The surface this antibody Fv covers on the large ribosomal subunit protein uL30 from Chloroflexota takes in a helix rich in arginine and methionine, a second helix with basic side chains, and a nearby strand that runs into a loop. The structures and the changes in binding described here are predictions, and none has been measured.

Target: MKLLQRLKKTRRLRMMMMARLKIRWDRSQIGYPEDQRRTIRALGLRRLHQTIERDDSPTIRGMLHKVRHLISVEILEGGTK

Starting design: VH: QVQLLESGAVLARPGTSVKISCKASGFTRRNLIIHWVKQRPGQGLEWIGGNYLVENESMYDPKFQGRVTITADTSTSTVFMELSSLRSEDTAVYYCARQLSLIFYYWGQGTLVTVSS VL: DIQMTQSPSSLSASVGDRVTITCKASQDIEERLSWYQQKPEKAPKSLIYYAVFSVDGVPSRFSGSGSGTDYTLTISSLQPEDFATYYCLQLEGLPLTFGGGTKVEIK

Predicted complex (target, then binder):
Amino acid sequence: MKLLQRLKKTRRLRMMMMARLKIRWDRSQIGYPEDQRRTIRALGLRRLHQTIERDDSPTIRGMLHKVRHLISVEILEGGTK
Amino acid sequence: QVQLLESGAVLARPGTSVKISCKASGFTRRNLIIHWVKQRPGQGLEWIGGNYLVENESMYDPKFQGRVTITADTSTSTVFMELSSLRSEDTAVYYCARQLSLIFYYWGQGTLVTVSS
Amino acid sequence: DIQMTQSPSSLSASVGDRVTITCKASQDIEERLSWYQQKPEKAPKSLIYYAVFSVDGVPSRFSGSGSGTDYTLTISSLQPEDFATYYCLQLEGLPLTFGGGTKVEIK
């Protein structure tokens, strides 16, 4: 039971790590809760309209979900240069 | 251009085998995950299995295990699906799809396999 | 295996209507769900992934929601080009499984 669940999770993580995300900060955080402002900073976004790249992961997706109305996300085909 | 190009339509008799291909081109990364999806006429989508191209490691739905073999030629970025002991229920369109993150982002055009007596 | 129960199996709606399609998983899939649109004799087109994120170029009238076992695709104002069959796919566990599909017909 536990071993099988662990094997399934390992395969899922491998699939996630095969993708890279391009994240752009589109809309100001002004007027939004502090939790969302902290999430923007934790992603590494420092300036409005800044673009960053991150490896796809459950942790990153949770952060992006929280601020999805402020950002745009593009899945990169080949990853970074 | 990023694309998945599948091999042409196949007519086959029951009890024989068919092998179809999916060539990936225009991708900048070699670590691809390619899936095969079955769709019978007028029916829904059904996952058959997939292949981690670089490792040439395959995974299958147990329903198809034993009759389906998915392989890859990493030098040509081509994935193959071979289906043996063909039955009339195997008449379907077979799609290949490239997974990115948690989505089948790119799809081939589909290969019609017709099994007739 | 994780079963995906998609409803309704079909619906008819008018241009401008709000359309809601649901997928229910037999266990928690942790938002690892994608949505696809398929028109007759065409390959599926990806719409939504990770339950809520839109694929680039997808019209804003398409949105995804849900968590745990219950997921929803919403078309906020149905357009004539939205006549199609829609599928969900869970990517939490192997084997990967599609919902049964929802055929959307325009009145």
């Amino acid at each position: 039971m536990k071993l099988l669940q662990r094997l399934k999770k390992t395969r899922r993580l491998r699939m996630m790590m095969m993708a890279r995300l391009k994240i752009r900060w589109d809309r100001s955080q002004i007027g939004y809760p502090e939790d969302q402002r902290r999430t923007i900073r934790a992603l590494g976004l420092r300036r409005l309209h800044q673009t960053i790249e991150r490896d796809d992961s459950p942790t990153i997706r949770g952060m992006l979900h929280k601020v999805r109305h402020l950002i745009s996300v593009e899945i990169l085909e080949g990853g970074t240069k | 251009q990023v694309q998945l190009l599948e091999s042409g339509a196949v007519l086959a008799r029951p009890g024989t085998s068919v092998k179809i291909s999916c060539k990936a081109s225009g991708f900048t990364r070699r670590n691809l995950i390619i899936h095969w999806v079955k769709q019978r006429p007028g029916q829904g989508l059904e996952w058959i299995g997939g292949n981690y191209l670089v490792e040439n490691e395959s995974m299958y739905d147990p329903k198809f295990q034993g009759r389906v073999t998915i392989t890859a030629d990493t030098s040509t970025s081509t994935v193959f699906m071979e289906l043996s002991s063909l039955r009339s229920e195997d008449t379907a369109v077979y799609y290949c799809a490239r997974q990115l993150s948690l989505i089948f982002y790119y799809w081939g055009q589909g290969t019609l396999v017709t099994v007739s007596s | 295996d994780i079963q995906m129960t998609q409803s309704p199996s079909s619906l008819s709606a008018s241009v401008g209507d709000r359309v809601t399609i649901t997928c229910k998983a037999s266990q928690d899939i942790e938002e690892r769900l994608s949505w696809y649109q398929q028109k007759p004799e065409k390959a599926p087109k990806s719409l939504i992934y990770y339950a809520v994120f839109s694929v680039d170029g997808v019209p804003s009238r398409f949105s995804g929601s849900g968590s745990g076992t219950d997921y929803t695709l919403t078309i906020s104002s149905l357009q004539p080009e939205d006549f199609a069959t829609y599928y969900c796919l869970q990517l939490e566990g192997l084997p990967l499984t599609f919902g049964g599909g929802t055929k959307v017909e325009i009145k």

Numbering is sequential along each chain, not by an antibody scheme. Binder residues carry VH or VL, and all others are the target's. Each mutant is compared with the template, the best design so far, whose changes carry forward.

VH I33 rests against M15 and M18, and VH R98 forms a salt bridge with E77. Do VH I33L and VH R98G reduce predicted affinity?

Result: Yes, they reduce it, and the template stays. The mutant cannot be placed reliably on the target. Glycine cannot pair with E77, which may contribute, but the two changes are not separated.

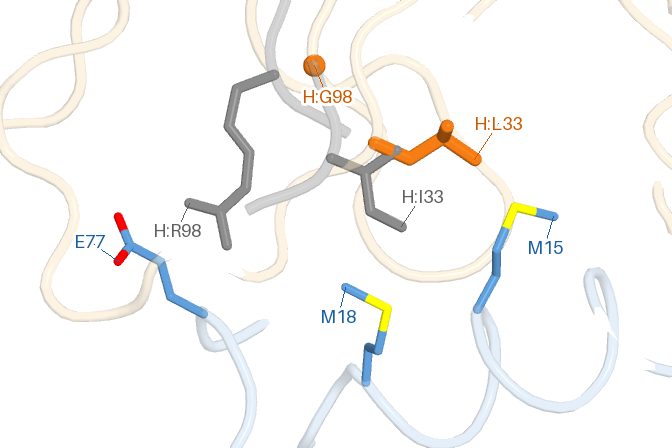
VH I33L and VH R98G near M15, M18 and E77, with old side chains gray, new ones orange and target residues blue. Here and below, any dashes link polar atoms that lie close in one sampled model; only those that persist from model to model count as bonds in the text.

VH F27 lies against E77, while VH T28 only grazes E77 and G78. In which direction do VH F27Y and VH T28V push predicted binding?

Result: Downward. Neither new residue keeps a lasting contact, and VL Y49 loses its hydrogen bond to R61. VH Y106 gains one to E77, apparently too little to compensate.

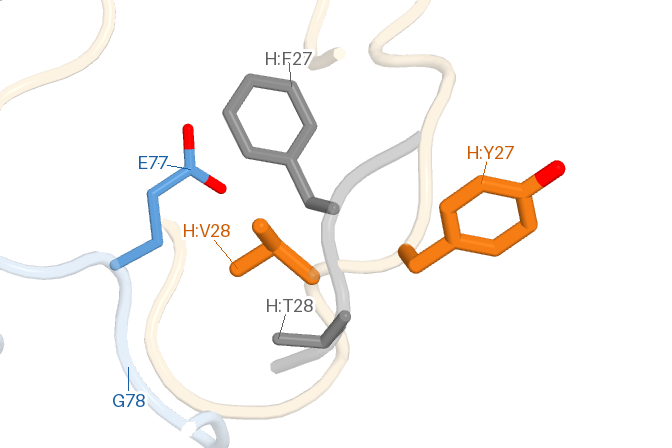
VH F27Y and VH T28V near E77 and G78, with the old binder laid onto the new pose.

VH L100 packs against I75, VH Y106 brushes E77, and VL L91 brushes R12. Would VH L100K, VH Y106R and VL L91P alter predicted binding?

Result: Yes, it weakens, and no dependable pose emerges. Lysine puts a charge beside greasy I75, and proline constrains the CDR-L3 backbone, so either could be responsible.

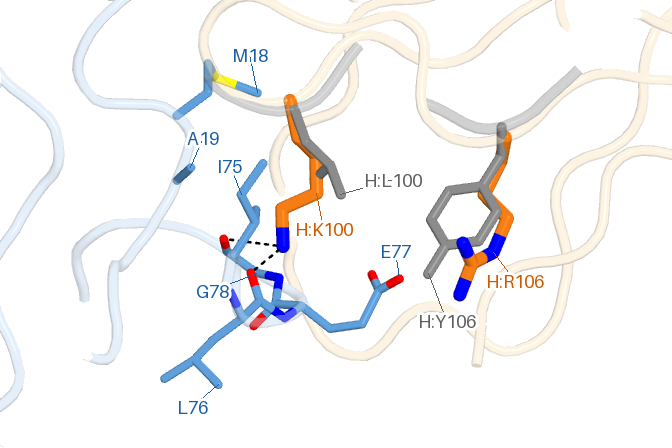
VH L100K and VH Y106R near A19, I75 and E77.

VH E55 pairs with R14, VH S101 hydrogen-bonds to D56 and R61, and VL F53 covers L64, R68 and V73. Is the binder predicted to bind better with VH E55P, VH S101R and VL F53L?

Result: No, far worse, and its position becomes uncertain. Arginine may be too bulky for the serine's site and repel R61, though a salt bridge and an aromatic ring disappear too.

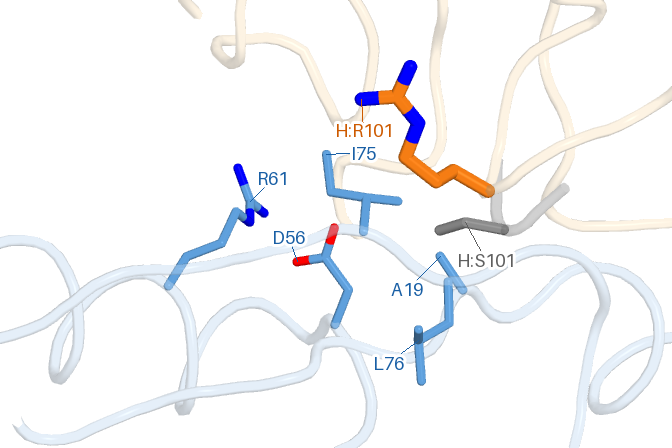
VH S101R near A19, D56 and R61.

VH Q99 touches M15, VL E31 has no steady partner, and framework residue VL Y49 hydrogen-bonds to R61 while lying against R61 and I75. Do VH Q99E, VL E31L and VL Y49N reduce predicted affinity?

Result: No, they raise it greatly, and this mutant becomes the template. The pose shifts. VH E99 touches M16, VL L31 reaches H65, and the smaller VL N49 keeps both the R61 bond and the I75 contact. VH S101 gains a backbone bond to M16 and packing against I75, while VH E55 loses R14. The new packing may explain the gain, but no single change can be credited.

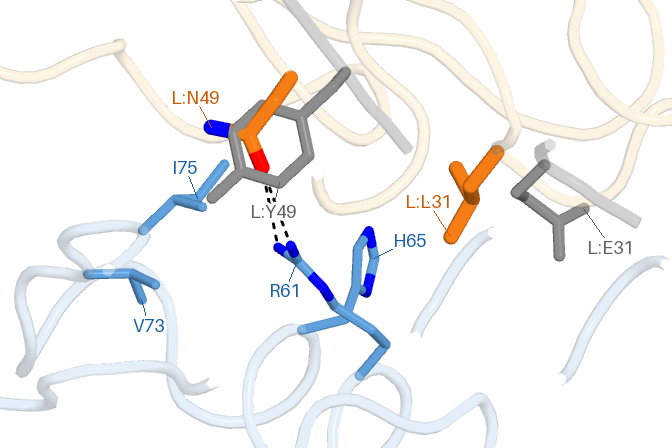
VL Y49N and VL E31L near R61, H65 and I75.

VH R29 now bonds to the M18 backbone and lies along G78 and G79, while VH Y52 touches M15. Which way do VH R29S and VH Y52I push predicted binding?

Result: Upward, giving a new template. The pose moves again. VH S29 makes a backbone hydrogen bond with E77, VH I52 settles against T10, L13 and M17, and VH I33 meets R14 and M17. This nonpolar packing on the first helix plausibly outweighs the lost salt bridge between VH E57 and R11.

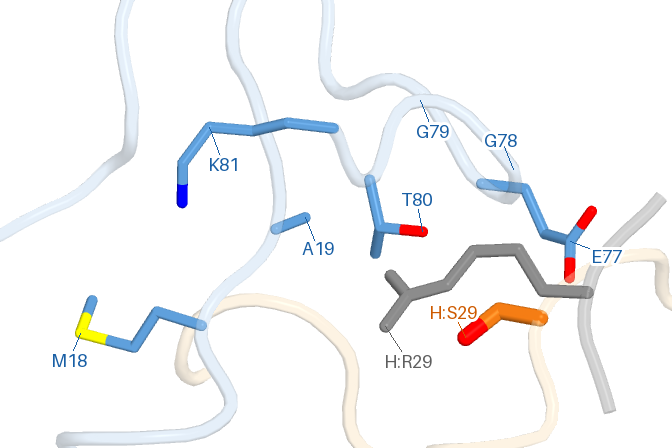
VH R29S near M18, E77, G78 and G79.

VH I52 sits on T10, L13 and M17, VH V54 on M17, and VL R32 on M15, close to the like-charged R11. Would VH I52E, VH V54K and VL R32E make any difference to predicted binding?

Result: Yes, it becomes much weaker. In a shifted pose, VH E52 only skims R14 and M15, and the other two hold no steady contact. Charges probably suit the L13 and M17 patch poorly, and removing the repulsion near R11 does not rescue the mutant.

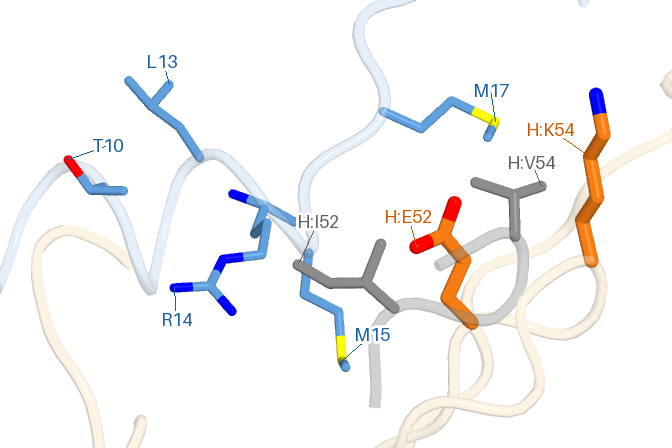
VH I52E and VH V54K near T10, L13 and M17.

VH S29 bonds to E77, and VH I33 touches R14 and M17. VH S101 bonds to D56 and the A19 backbone and packs against I75. Do VH S29N, VH I33V and VH S101M improve predicted binding?

Result: No, it is far worse, with no trustworthy pose. Methionine cannot reproduce the serine's side-chain hydrogen bonds and valine offers less surface than isoleucine, both possible causes.

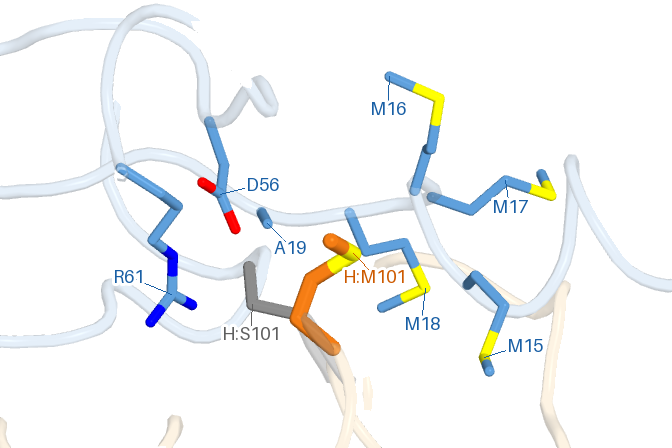
VH S101M near A19, D56 and R61.

VH E55 lies against L13, VH I103 just reaches I75, and VL L94 touches L7. Do VH E55F, VH I103L and VL L94P reduce predicted affinity?

Result: No, they raise it, and all three join the template. VH F55 covers L13 and M17, VH L103 packs against I75, and VL P94 touches L7 and R11. VL G93 also gains a backbone bond to R14. Each change extends packing, so the benefit may be shared. The glutamate had already lost its salt bridge, and a ring seems better matched to its nonpolar surroundings.

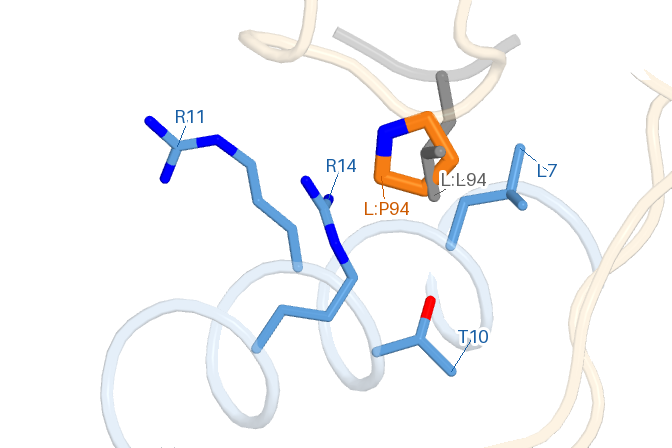
VL L94P near L7, R11 and R14.

VH L102 contacts M15 and M18, VL R32 contacts M15, and VL G93 bonds to R14 through its backbone. In which direction do VH L102V, VL R32T and VL G93W move predicted binding?

Result: Sharply downward. VH V102 merely grazes R14, VL T32 has no stable partner, and VL W93 touches L7 in place of the R14 bond. VH M59 and VH E99 also lose packing against R14. The shorter side chains seem unable to reach the methionines, and tryptophan may crowd CDR-L3.

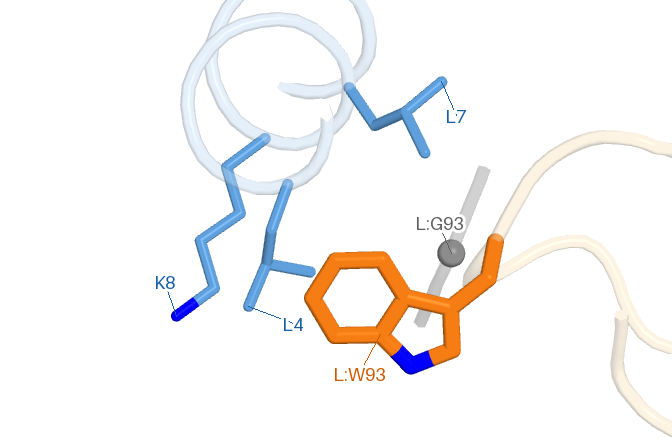
VL G93W near L4, L7 and K8.

VH I33 packs against R14 and M17, while VH S101 links A19, D56 and I75. Would VH I33Y and VH S101N change predicted binding?

Result: Yes, it is much weaker. VH N101 keeps the serine's bonds and adds packing, but VH Y33 loses M17, and VH F27 and VH T28 lose contacts with E77. The larger residues may unsettle CDR-H1, though the local contacts alone do not explain so large a drop.

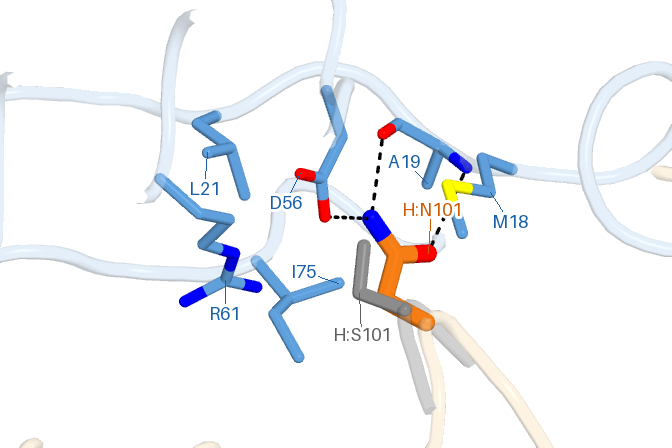
VH S101N near A19, D56 and I75.

VH T28 hydrogen-bonds to E77 and touches G78, VH E99 now forms a salt bridge with R14, and VL F53 covers L64, R68, I71 and V73. Is predicted binding better with VH T28Y, VH E99D and VL F53S?

Result: No, far worse. The pose shifts, leaving only glancing contacts: VH Y28 with K81, VH D99 with M16, and VL S53 with R61 and V73. Aspartate may be too short for the salt bridge, and serine too small to replace the ring.

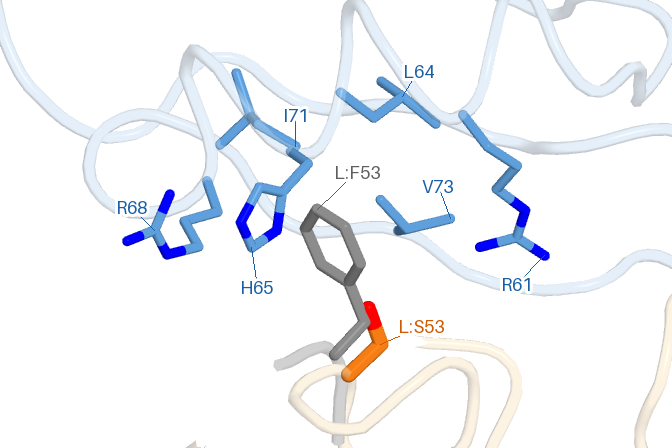
VL F53S near L64, R68, I71 and V73.

VH F27 touches E77, VH I33 touches R14 and M17, and VL L91 makes a backbone bond to R14. Do VH F27Y, VH I33L and VL L91I reduce predicted affinity?

Result: Yes, they reduce it. VH Y27 and VL I91 preserve the old contacts, but VH L33 loses M17, and VH T28 and VH S29 lose their bonds to E77. As with tyrosine at VH 33, this suggests that CDR-H1 depends on a precise fit.

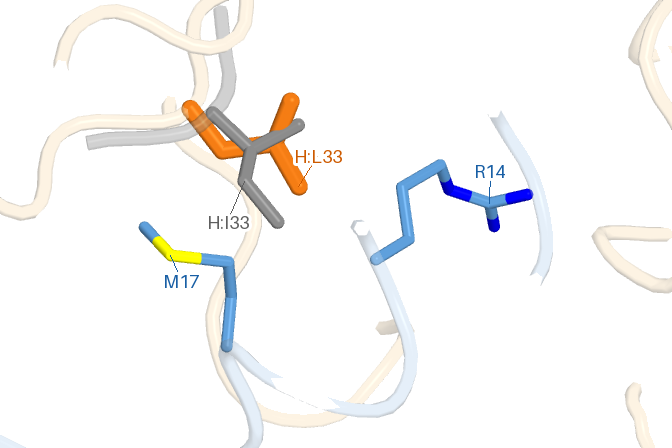
VH I33L near R14 and M17.

VH L102 rests on M15 and M18, VL L31 rests on H65, and VL E92 holds R11 by a salt bridge and a backbone bond. Which way do VH L102H, VL L31Y and VL E92Y push predicted binding?

Result: Steeply downward. VL Y31 still meets H65, but VH H102 keeps only M18, and VL Y92 simply leans on R11. Losing the charge pair and the M15 packing is the likely cost.

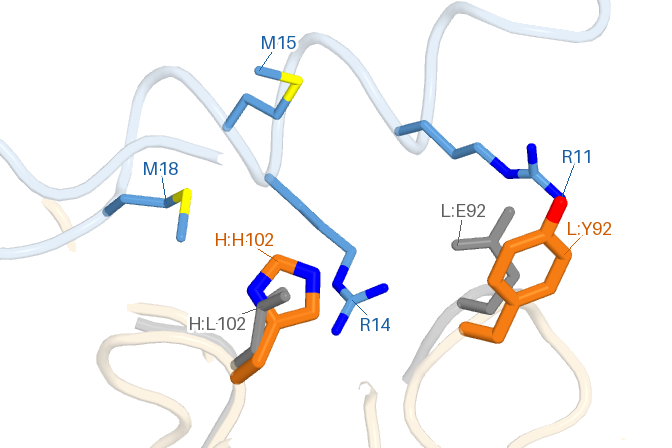
VH L102H and VL E92Y near R11, M15 and M18.

VH L100 touches I75 and E77, VL N49 bonds to R61 and touches I75, and VL F53 spans L64, R68, I71 and V73. Would VH L100I, VL N49V and VL F53E affect predicted binding?

Result: Yes, it weakens greatly. VH I100 loses I75, VL V49 cannot bond to R61, and VL E53 retains only V73. CDR-H1 contacts with E77 also go. Although R68 is nearby, the site under VL 53 appears to favor nonpolar bulk over an opposite charge.

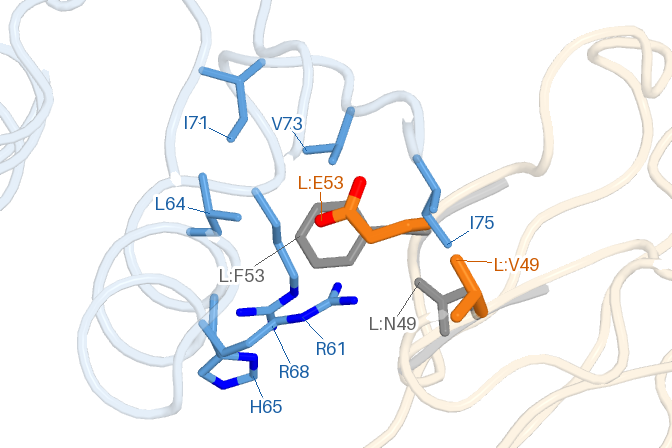
VL F53E and VL N49V near R61, R68, V73 and I75.

VH I33 lies against R14 and M17, VH L100 against I75 and E77, and VL N49 against I75 with a bond to R61. Is the binder predicted to bind better with VH I33D, VH L100S and VL N49L?

Result: No, far worse, and no credible pose is found. Two greasy side chains turn polar while a hydrogen-bonding one turns greasy, probably mismatching their sites.

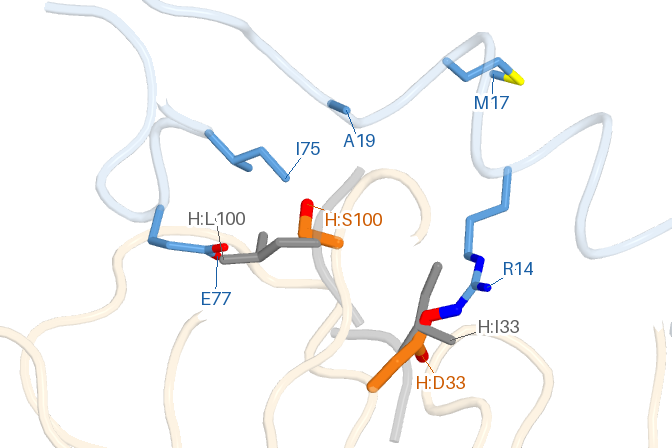
VH L100S and VH I33D near R14, M17, I75 and E77.

The best design combines VH R29S, Y52I, E55F, Q99E and I103L with VL E31L, Y49N and L94P. It is predicted to bind far better than the start, with a confidently modelled interface.

Final design: VH: QVQLLESGAVLARPGTSVKISCKASGFTSRNLIIHWVKQRPGQGLEWIGGNILVFNESMYDPKFQGRVTITADTSTSTVFMELSSLRSEDTAVYYCARELSLLFYYWGQGTLVTVSS VL: DIQMTQSPSSLSASVGDRVTITCKASQDIELRLSWYQQKPEKAPKSLINYAVFSVDGVPSRFSGSGSGTDYTLTISSLQPEDFATYYCLQLEGPPLTFGGGTKVEIK

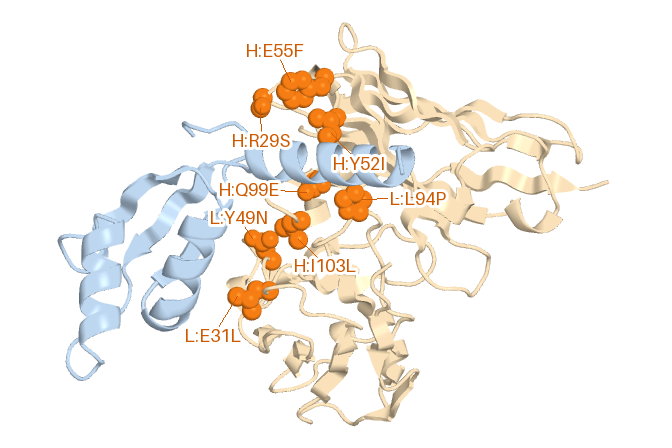
The whole final complex, with the target pale blue, the binder pale orange and side chains that differ from the start as orange spheres.

Because changes always come in groups, preferences at single positions are inferences. The predictions favor nonpolar cover for L13 and M17 from VH I33, VH I52, VH V54 and VH F55. They also favor leucine at VH 102 against M15 and M18, leucines at VH 100 and VH 103 against I75, and a phenylalanine at VL 53 over L64, R68, I71 and V73.

Around this packing, they favor glutamates at VH 99 and VL 92 for R14 and R11, arginine at VH 98 for E77, and glycine at VL 93 beside R14. Small polar residues fit at VH 28 and VH 29 by E77, VH 101 by A19 and D56, and VL 49 by R61. They disfavor charges on the nonpolar patches, shorter side chains at established contacts, and extra bulk at VH 101 or VL 93. Every mutant that replaces VH I33, VH L100, VH S101 or VL F53 is predicted to bind more weakly, even when the replacement is chemically similar.